Side-chain swaps in an antibody against a DUF503 domain-containing protein

Target, a DUF503 domain-containing protein: MYVGTIKIYLVANWVHSLKEKRMIIKSLASKVRNKFNVSIAEIGNQDLHQSIVLGIACIGSDYVYADNIIEDVLNFIEKSTDAYVSNVEKEIISL

Starting antibody Fv: VH: QVQLVQSGAEVKKPGASVKVSCKASGYTFLDFAINWMRQAPGQGLEWMGWIRPADGKTTYADKFQGRVTFTLDTSISTAYMELSRLRSDDTAVYYCARRAFSDDGDYPPLAIWGQGTLVTVSS VL: DVVMTQSPLSLPVTLGQPASISCRSSQSLLDNDGDSYLHWYLQKPGQSPQLLIYLASNRVSGVPDRFSGSGSGTDFTLKISRVEAEDVGVYYCMQDFHFPYTFGQGTKLEIK

Predicted structure:
């Protein structure tokens, strides 16, 4: 089986508080969970209000299926938020 | 004071293109995406897509894909919407808008709208 | 695309009487924390749309308290407790939970 993972680094320059950041993350994570069968969480920079690090994981029976889900999630996130993607770290793991 | 000020009304023939401007003031232009909507006479609002000034990323609603282009001139804090191969059913008021947090830092809906630009497409 | 269906499409109201506008979404707008991503706009004659209510029930600062929003998931209601002359215009519901963002057809409120 394969585990698809991606870390997505987002910058939200208009955010002035951790409360505002959490509302952006909540909205985005809810949209992703509604559309995709994946796990998603904030995994870094929790104390930085203009920096968001999201971790996403999925399970697939083959490499291509897991990779397609991860790419679809990335594309969806890029369309669903005013925050811009500054970096992406993708890994598909055989277990 | 946050404002979006749009260019004036335009009259075009079928097959032409139109470019509507949206000049932002009172905030850091790179911080917020500019959304584009339109409203045909006697009809409701349609969301056309958006552009993020920080990286230039664009998202277009499927209906407009291939005919609409969003661009920026960040030196004058201005967004542009260009619609090509105009048809008579493209006659509409075109709006730009951006999100704004509430005073409580709550969810940022589309709260700041330009005044609208009438585009008339006729033979 | 998510279809937003408003009812009624035309709403003649006597001054001082209540008004109620329904909006139904073809898909749930509810997130895991209980917020529904449904917003209400008023477009007064000759003006651009103005936001009245966001996340189903939160009144924008400066909007009179005679406006209230309720509902969750797929069924939403905007109420005006006592209609005034300045309330004339077209009311739109709008969702931004699903891509692409979509608006209802509008409800034209008129004084009869």
């Amino acid at each position: 089986m394969y585990v698809g993972t991606i870390k997505i680094y987002l910058v939200a320059n208009w955010v002035h508080s951790l409360k505002e950041k959490r509302m952006i993350i909540k909205s985005l994570a809810s949209k992703v969970r509604n559309k995709f069968n994946v796990s998603i969480a904030e995994i870094g920079n929790q104390d930085l209000h203009q920096s968001i690090v999201l971790g996403i994981a999925c399970i697939g029976s083959d490499y291509v299926y897991a990779d397609n889900i991860i790419e679809d999630v990335l594309n969806f996130i890029e369309k669903s938020t005013d925050a811009y993607v500054s970096n992406v770290e993708k890994e598909i793991i055989s277990l | 004071q946050v404002q979006l000020v749009q260019s004036g009304a335009e009259v075009k023939k079928p097959g032409a293109s139109v470019k509507v401007s949206c000049k932002a003031s009172g905030y850091t232009f790179l911080d917020f995406a500019i959304n584009w909507m339109r409203q045909a006479p006697g009809q409701g609002l349609e969301w056309m897509g958006w552009i993020r000034p920080a990286d230039g990323k664009t998202t277009y609603a499927d209906k407009f894909q291939g005919r609409v282009t969003f661009t920026l001139d960040t030196s004058i804090s201005t967004a542009y919407m260009e619609l090509s191969r105009l048809r008579s059913d493209d006659t509409a008021v075109y709006y730009c808008a951006r999100r704004a947090f509430s005073d409580d830092g709550d969810y940022p809906p589309l709260a700041i709208w330009g005044q609208g630009t009438l585009v008339t497409v006729s033979s | 695309d998510v279809v937003m269906t408003q009812s009624p499409l035309s709403l003649p109201v006597t001054l001082g009487q209540p008004a109620s506008i329904s909006c139904r979404s073809s898909q749930s707008l509810l997130d895991n924390d209980g917020d529904s991503y449904l917003h209400w706009y008023l477009q007064k004659p000759g003006q651009s749309p103005q936001l009245l209510i966001y996340l189903a029930s939160n009144r924008v600062s400066g909007v009179p308290d005679r406006f209230s929003g309720s509902g969750s998931g797929t069924d939403f209601t905007l109420k005006i407790s006592r209609v005034e002359a300045e309330d004339v215009g077209v009311y739109y519901c709008m969702q931004d939970f699903h891509f692409p963002y979509t608006f209802g057809q509008g409800t034209k409120l008129e004084i009869k």

The site takes in the target's helical residues between K19 and N34 and between F76 and S80, the loop residues N13, W14 and T81 to A83, and a strand at Y84 and V85. Antibody residues carry H: for the heavy chain or L: for the light, and target residues have no prefix. Numbering runs sequentially along each chain. Every structure and outcome here is computed, not measured. Each trial modifies the template, the best design so far.

Trial 1 is H:D55G + H:D104T. H:D55 in CDR-H2 rests against Y84, and the backbone of H:D104 in CDR-H3 hydrogen-bonds to K19. How do these swaps alter recognition of the target?

Result: Predicted recognition is about the same, and the template stays. Glycine gives up Y84, suggesting that contact matters little here. Threonine keeps the K19 bond, which needs only backbone atoms.

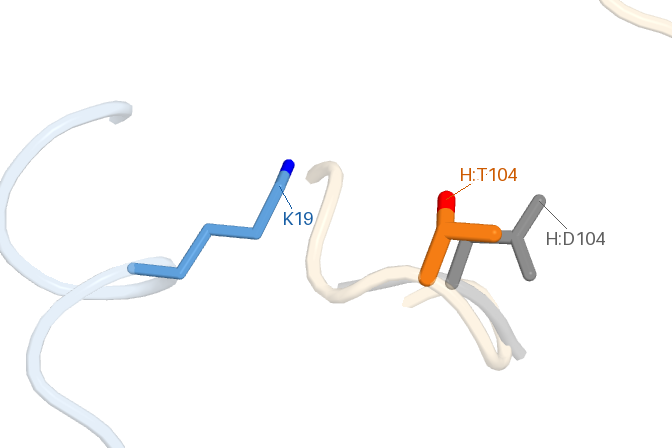
H:D104T is shown beside K19, with the old side chain gray, the new one orange and target residues blue. Each close-up shows one of several predicted models, with close polar atoms joined by dashes; a bond that most other predictions lack is treated as absent in the text.

Trial 2 is H:D31M + L:F97E. H:D31 in CDR-H1 touches N13 and W14, while L:F97 in CDR-L3 lies against S30, K31 and N34. Does this variant lose affinity?

Result: Yes, predicted affinity falls sharply, and the template stays. No reliable bound structure emerges. Replacing a broad ring with a charge may undermine packing on the helix, but the swaps are not tested separately here.

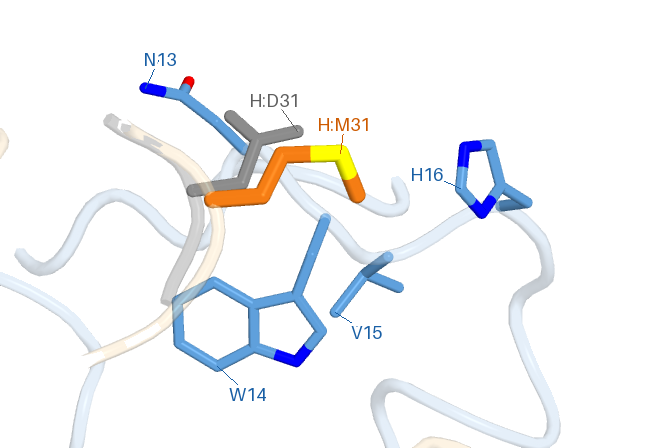
H:D31M is laid onto the template's pose near N13, W14, V15 and H16.

Trial 3 is H:F32L + L:F99L. H:F32 in CDR-H1 contacts W14, and L:F99 in CDR-L3 has no lasting target contact. Does this change make a weaker binder?

Result: It is predicted to be stronger, in fact, and becomes the template. H:L32 touches W14 and D82, L:L99 meets F76 and K79, and the H:A33 backbone bonds to D82, although H:F101 loses E20 and I24. Leucines may settle where rigid rings cannot, though either swap could account for the gain.

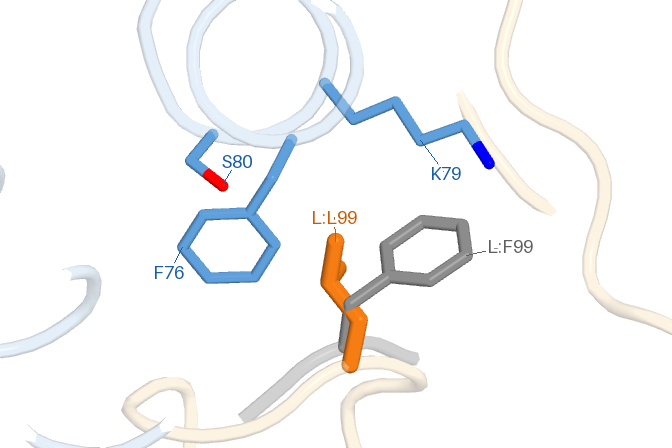
L:F99L is shown with F76, K79 and S80.

Trial 4 is H:R99P. This CDR-H3 arginine forms a salt bridge with D82. How does the swap alter recognition?

Result: Predicted recognition worsens greatly, with no dependable pose, and the template stays. Proline cannot pair with D82 and also restricts the backbone, so lost charge and a distorted loop are both plausible causes.

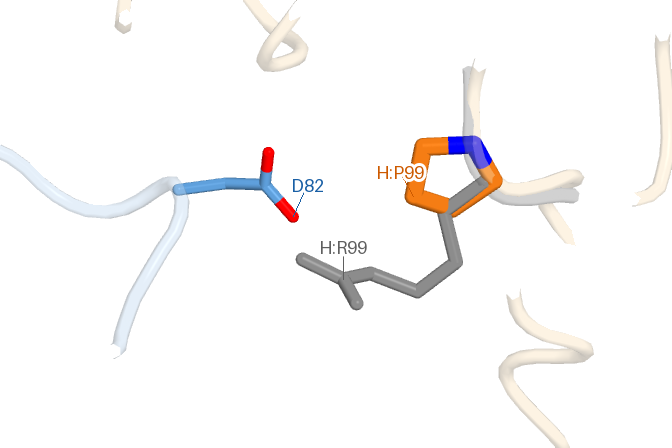
H:R99P is laid onto the template's pose beside D82.

Trial 5 is H:R52I + H:D106L. H:R52 in CDR-H2 hydrogen-bonds to the backbone of E78, T81 and A83 and lies against D82, A83 and Y84. H:D106 in CDR-H3 only grazes M23. Does this variant lose affinity?

Result: Yes, much of the predicted affinity is lost, and neither swap is kept. The complex cannot be modelled with confidence. Isoleucine's side chain donates no hydrogen bonds, making it the likelier cause.

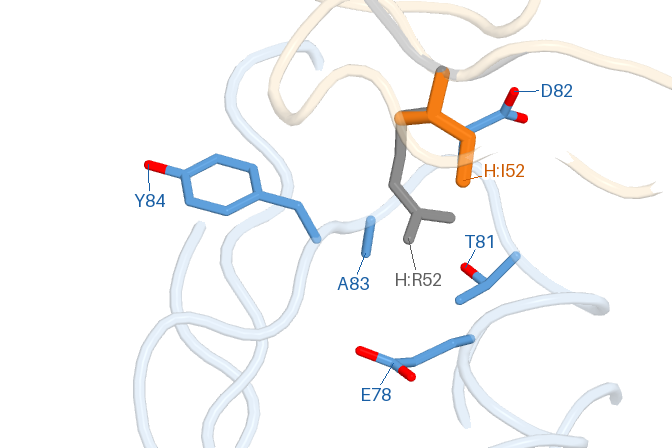
H:R52I is laid onto the template's pose near E78 and T81 to Y84.

Trial 6 is H:R52S + L:H98N. H:R52 bonds to the backbone around T81, while L:H98 in CDR-L3 just brushes N34. Is the binder weaker for this change?

Result: Yes, it is predicted to be far weaker, with no trustworthy pose, and the template stays. Serine is polar but probably too short to reach arginine's partners. The light-chain swap may also contribute.

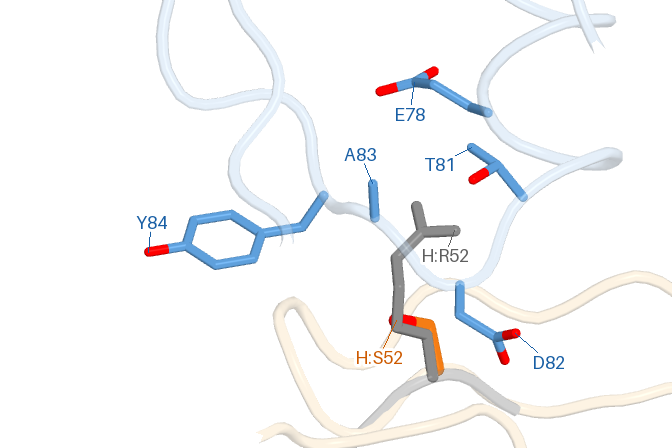
H:R52S is laid onto the template's pose near E78 and T81 to Y84.

Trial 7 is L:D33G + L:F97Y. L:D33 in CDR-L1 touches K26, and L:F97 covers S30, K31 and N34. What happens to recognition?

Result: Predicted recognition is much worse, and both swaps are dropped. Without a reliable structure the cause is uncertain: tyrosine's hydroxyl may crowd the helix, or glycine may loosen CDR-L1 while removing a charge near K26.

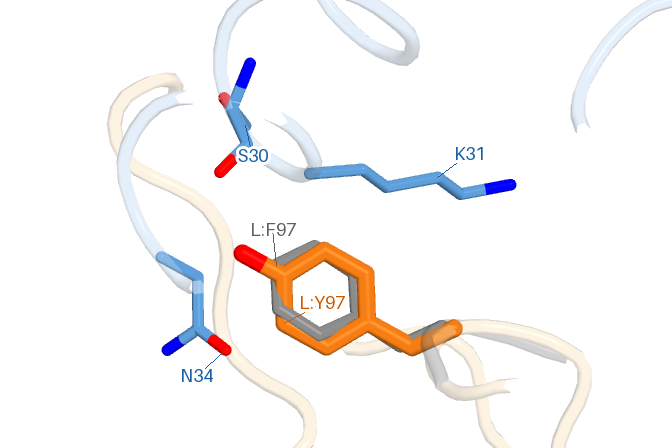
L:F97Y is laid onto the template's pose near S30, K31 and N34.

Trial 8 is H:F101I + H:P109V, both in CDR-H3. H:F101 leans on W14, and H:P109 makes no consistent target contact. Does this variant lose affinity?

Result: No, it gains predicted affinity and becomes the template. H:I101 still meets W14, H:V109 remains off the target, and H:Y107 loses its packing against S27. These contacts do not explain the gain, which might come from loop shape.

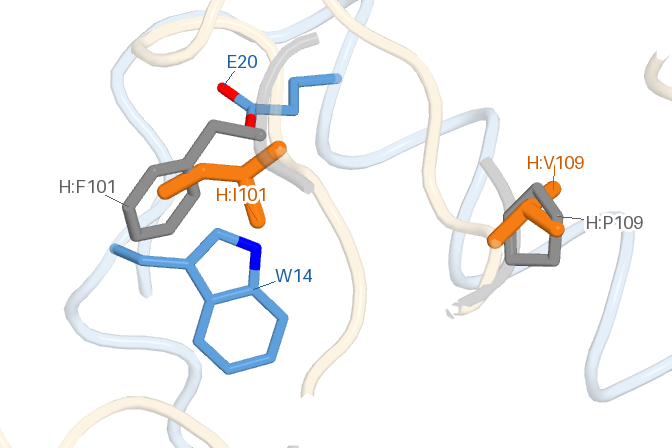
H:F101I + H:P109V is shown with W14 and E20.

Trial 9 is H:D103T + L:L99V. H:D103 in CDR-H3 hydrogen-bonds to the target's H16, and L:L99 sits against F76 and K79. Does this change weaken the binder?

Result: Yes, modelled binding is far weaker, and the template stays. Threonine hardly reaches H16, and the shorter valine no longer holds F76 or K79. Either loss could be responsible.

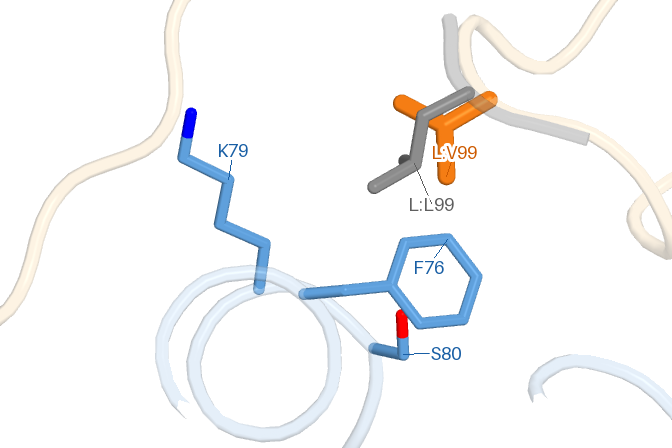
L:L99V is shown with F76, K79 and S80.

Trial 10 is L:D35W. This CDR-L1 aspartate forms a salt bridge with K26. How does the swap affect recognition?

Result: Predicted recognition worsens, and aspartate stays. Tryptophan lies against M23 and K26, H:Y107 gains contacts with S27 and K31, and the H:D104 backbone bonds to K19. The added contacts apparently do not repay the lost charge pair.

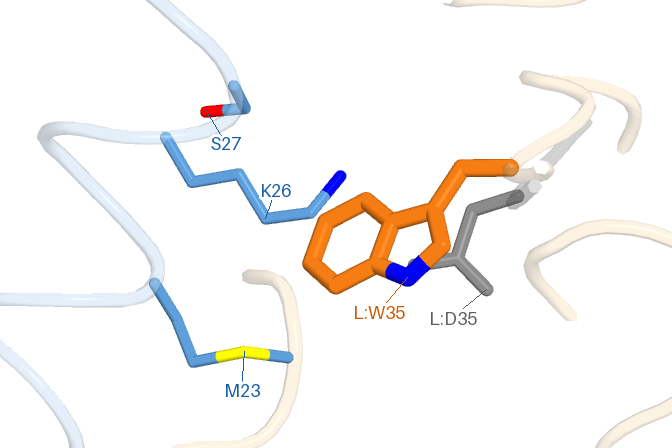
L:D35W is shown with M23, K26 and S27.

Trial 11 is H:D31M alone. The aspartate rests on N13 and W14. Does this variant lose affinity?

Result: Yes, predicted affinity is lost, and the template stays. Methionine touches the same residues, so the contacts offer no explanation, though a small polar group may suit this spot. The milder loss than in trial 2 hints that L:F97E did harm there, but the templates differ.

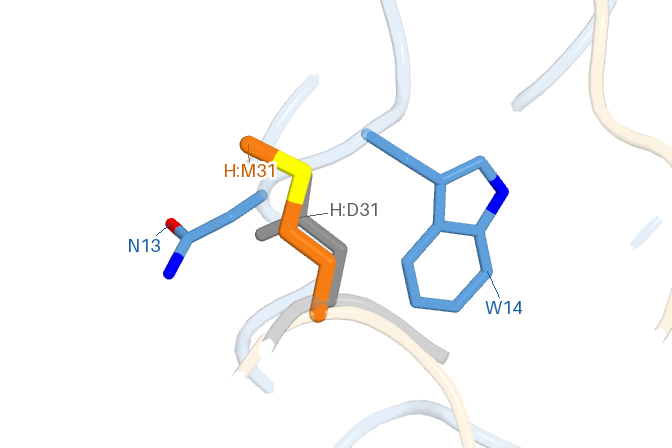
H:D31M is shown with N13 and W14.

Trial 12 is H:P108L. This CDR-H3 proline touches M23. Does the change make a weaker binder?

Result: No, it is predicted to be stronger and becomes the template. Leucine keeps M23 and also reaches W14 and D82, while H:I101 picks up E20 and the H:D104 backbone bonds to K19. A longer nonpolar side chain probably fills space between the target's helix and loops.

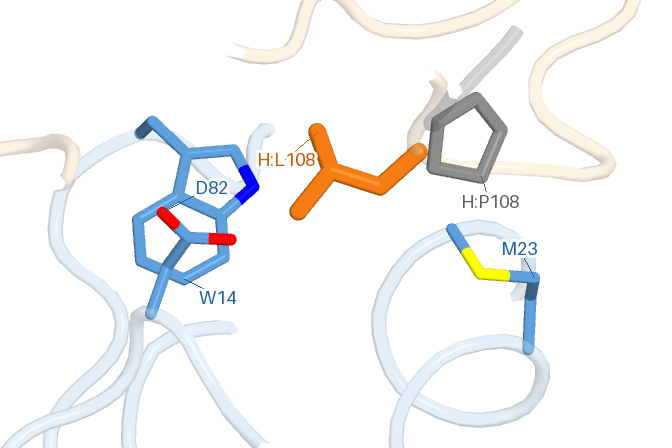
H:P108L is shown with W14, M23 and D82.

Trial 13 is H:W50Y + H:R52T, both in CDR-H2. H:W50 covers K79 to D82 and bonds to the K79 backbone. H:R52 covers D82 to Y84 and bonds to the backbone of E78 and T81. How does recognition change?

Result: Predicted recognition deteriorates severely, with no credible pose, and the template stays. The smaller side chains probably cannot reproduce those backbone bonds, though their effects cannot be separated.

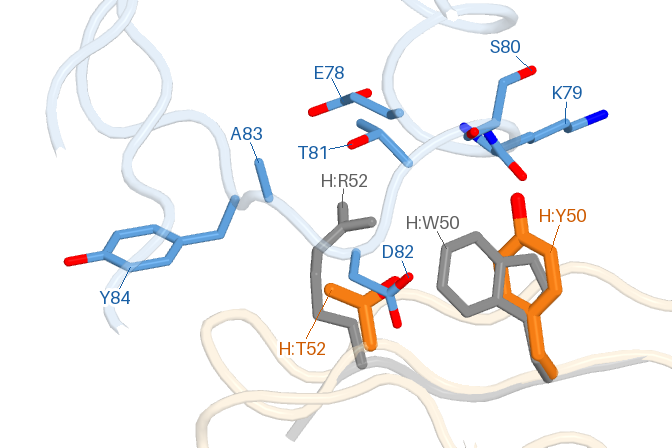
H:W50Y + H:R52T is laid onto the template's pose along E78 to Y84.

Trial 14 is H:L32Y + H:L108R. Both leucines contact W14 and D82, and H:L108 also meets M23. Does this variant lose affinity?

Result: Yes, computed affinity drops steeply, and the leucines stay. Arginine keeps W14 and forms a salt bridge with D82 but leaves M23. Tyrosine loses W14 and only skims D82. Lost nonpolar packing may outweigh a new bridge to an aspartate already paired with H:R99.

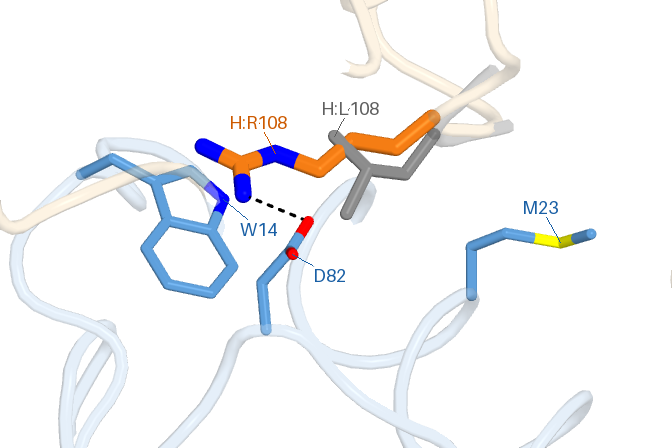
H:L108R is shown with W14, M23 and D82.

Trial 15 is H:D55G + L:D35Y. H:D55 touches Y84, and L:D35 pairs with K26. Is this a weaker binder?

Result: Yes, it is predicted to be far weaker, without a dependable pose, and the template stays. Since H:D55G is tolerated in trial 1, suspicion falls on L:D35Y, which, like tryptophan, puts an uncharged ring in place of a partner for K26.

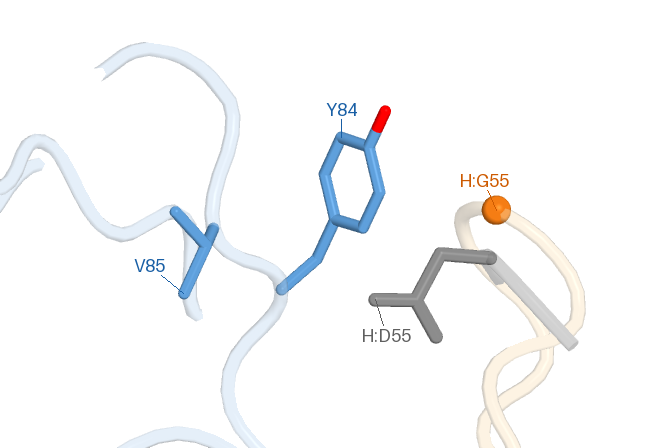
H:D55G is shown with Y84 and V85.

Trial 16 is L:D96N + L:L99A, both in CDR-L3. The L:D96 backbone bonds to K31, and L:L99 contacts F76 and K79. How do these swaps alter recognition?

Result: Predicted recognition worsens greatly, and neither is kept. Asparagine preserves the backbone bond, but alanine loses F76 and K79, and some CDR-H3 contacts with W14, K19 and E20 disappear. As with valine, short reach is a plausible cause, although removing the charge near K31 may matter too.

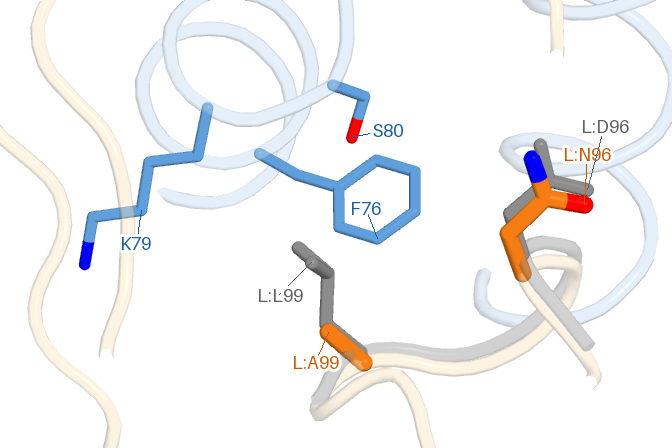
L:D96N + L:L99A is shown with F76, K79 and S80.

Trial 17 is H:D31A + H:Y107D. H:D31 contacts N13 and W14, while H:Y107 in CDR-H3 lightly touches M23, S27 and K31. Does this variant lose affinity?

Result: Yes, the predicted loss is large, and the template stays. Alanine gives up N13, H:D107 makes no stable contact, H:W50 loses S80 and H:L108 loses W14. The tyrosine may help support its loop, but either swap could be at fault.

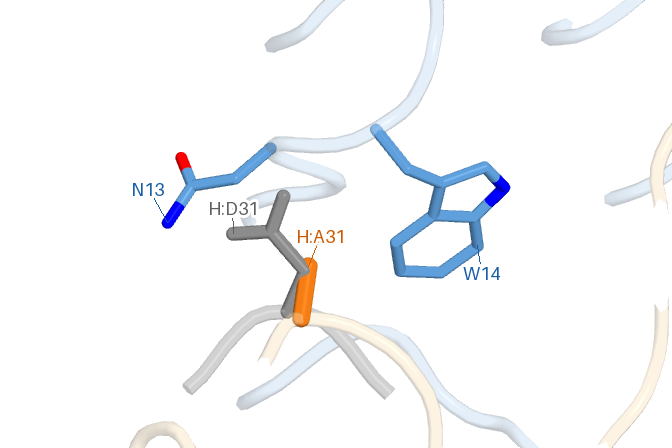
H:D31A is shown with N13 and W14.

Trial 18 is H:D31Y + L:D96K. H:D31 lies against N13 and W14, and the L:D96 backbone bonds to K31. Does this change weaken the binder?

Result: Yes, modelled binding is far weaker, and the template stays. Both new residues keep those contacts, but H:I101 loses E20 and H:D104 loses its bond to K19. A positive charge near K31 may be unfavorable, and replacing H:D31 may add to the cost.

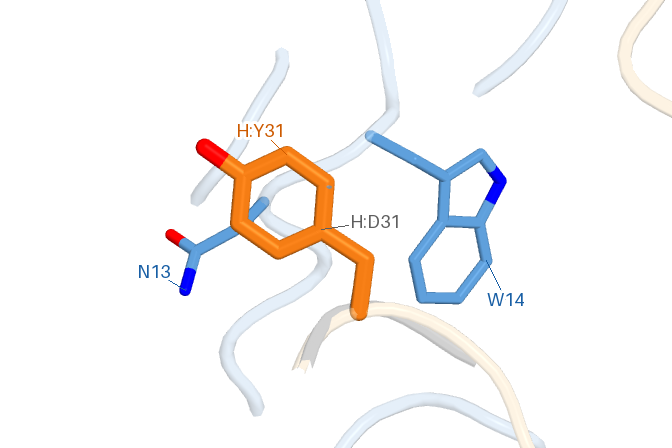
H:D31Y is shown with N13 and W14.

The best design is the template from trial 12, carrying H:F32L + H:F101I + H:P108L + H:P109V + L:F99L. It is predicted to bind far better than the start, and its interface is modelled with confidence.

Final design: VH: QVQLVQSGAEVKKPGASVKVSCKASGYTFLDLAINWMRQAPGQGLEWMGWIRPADGKTTYADKFQGRVTFTLDTSISTAYMELSRLRSDDTAVYYCARRAISDDGDYLVLAIWGQGTLVTVSS VL: DVVMTQSPLSLPVTLGQPASISCRSSQSLLDNDGDSYLHWYLQKPGQSPQLLIYLASNRVSGVPDRFSGSGSGTDFTLKISRVEAEDVGVYYCMQDFHLPYTFGQGTKLEIK

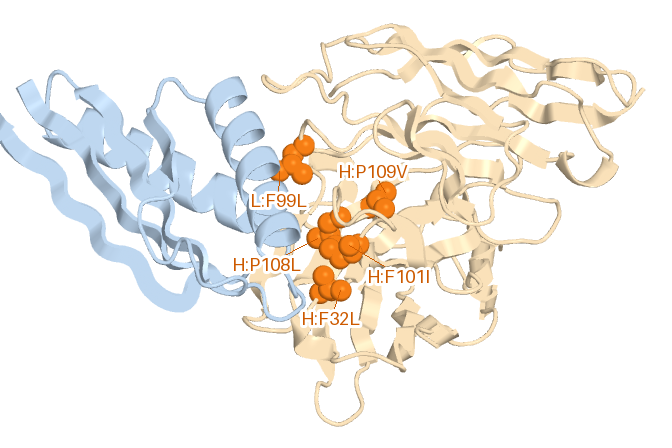
The final complex is shown with the target pale blue, the binder pale orange and the side chains that differ from the start as orange spheres.

The predictions favor medium-sized aliphatic side chains around W14 and M23: leucine at H:32 and H:108, and isoleucine at H:101, accompanied by valine at H:109. They also favor leucine at L:99, long enough to reach F76 and K79. Of these swaps, only H:P108L is shown to help on its own.

The favored polar contacts are H:R99 paired with D82, L:D35 paired with K26, and H:W50 and H:R52 bonded to the target backbone between E78 and T81. Aspartate is also preferred at H:31. The case for keeping H:W50, H:R52, L:D96 and L:F97 rests on paired swaps and is less certain.

The predictions argue against proline at H:99, rings at L:35, and probably shorter side chains at H:52 or L:99. Extra contacts alone do not ensure better predicted binding here, particularly when they cost an existing salt bridge or nonpolar packing.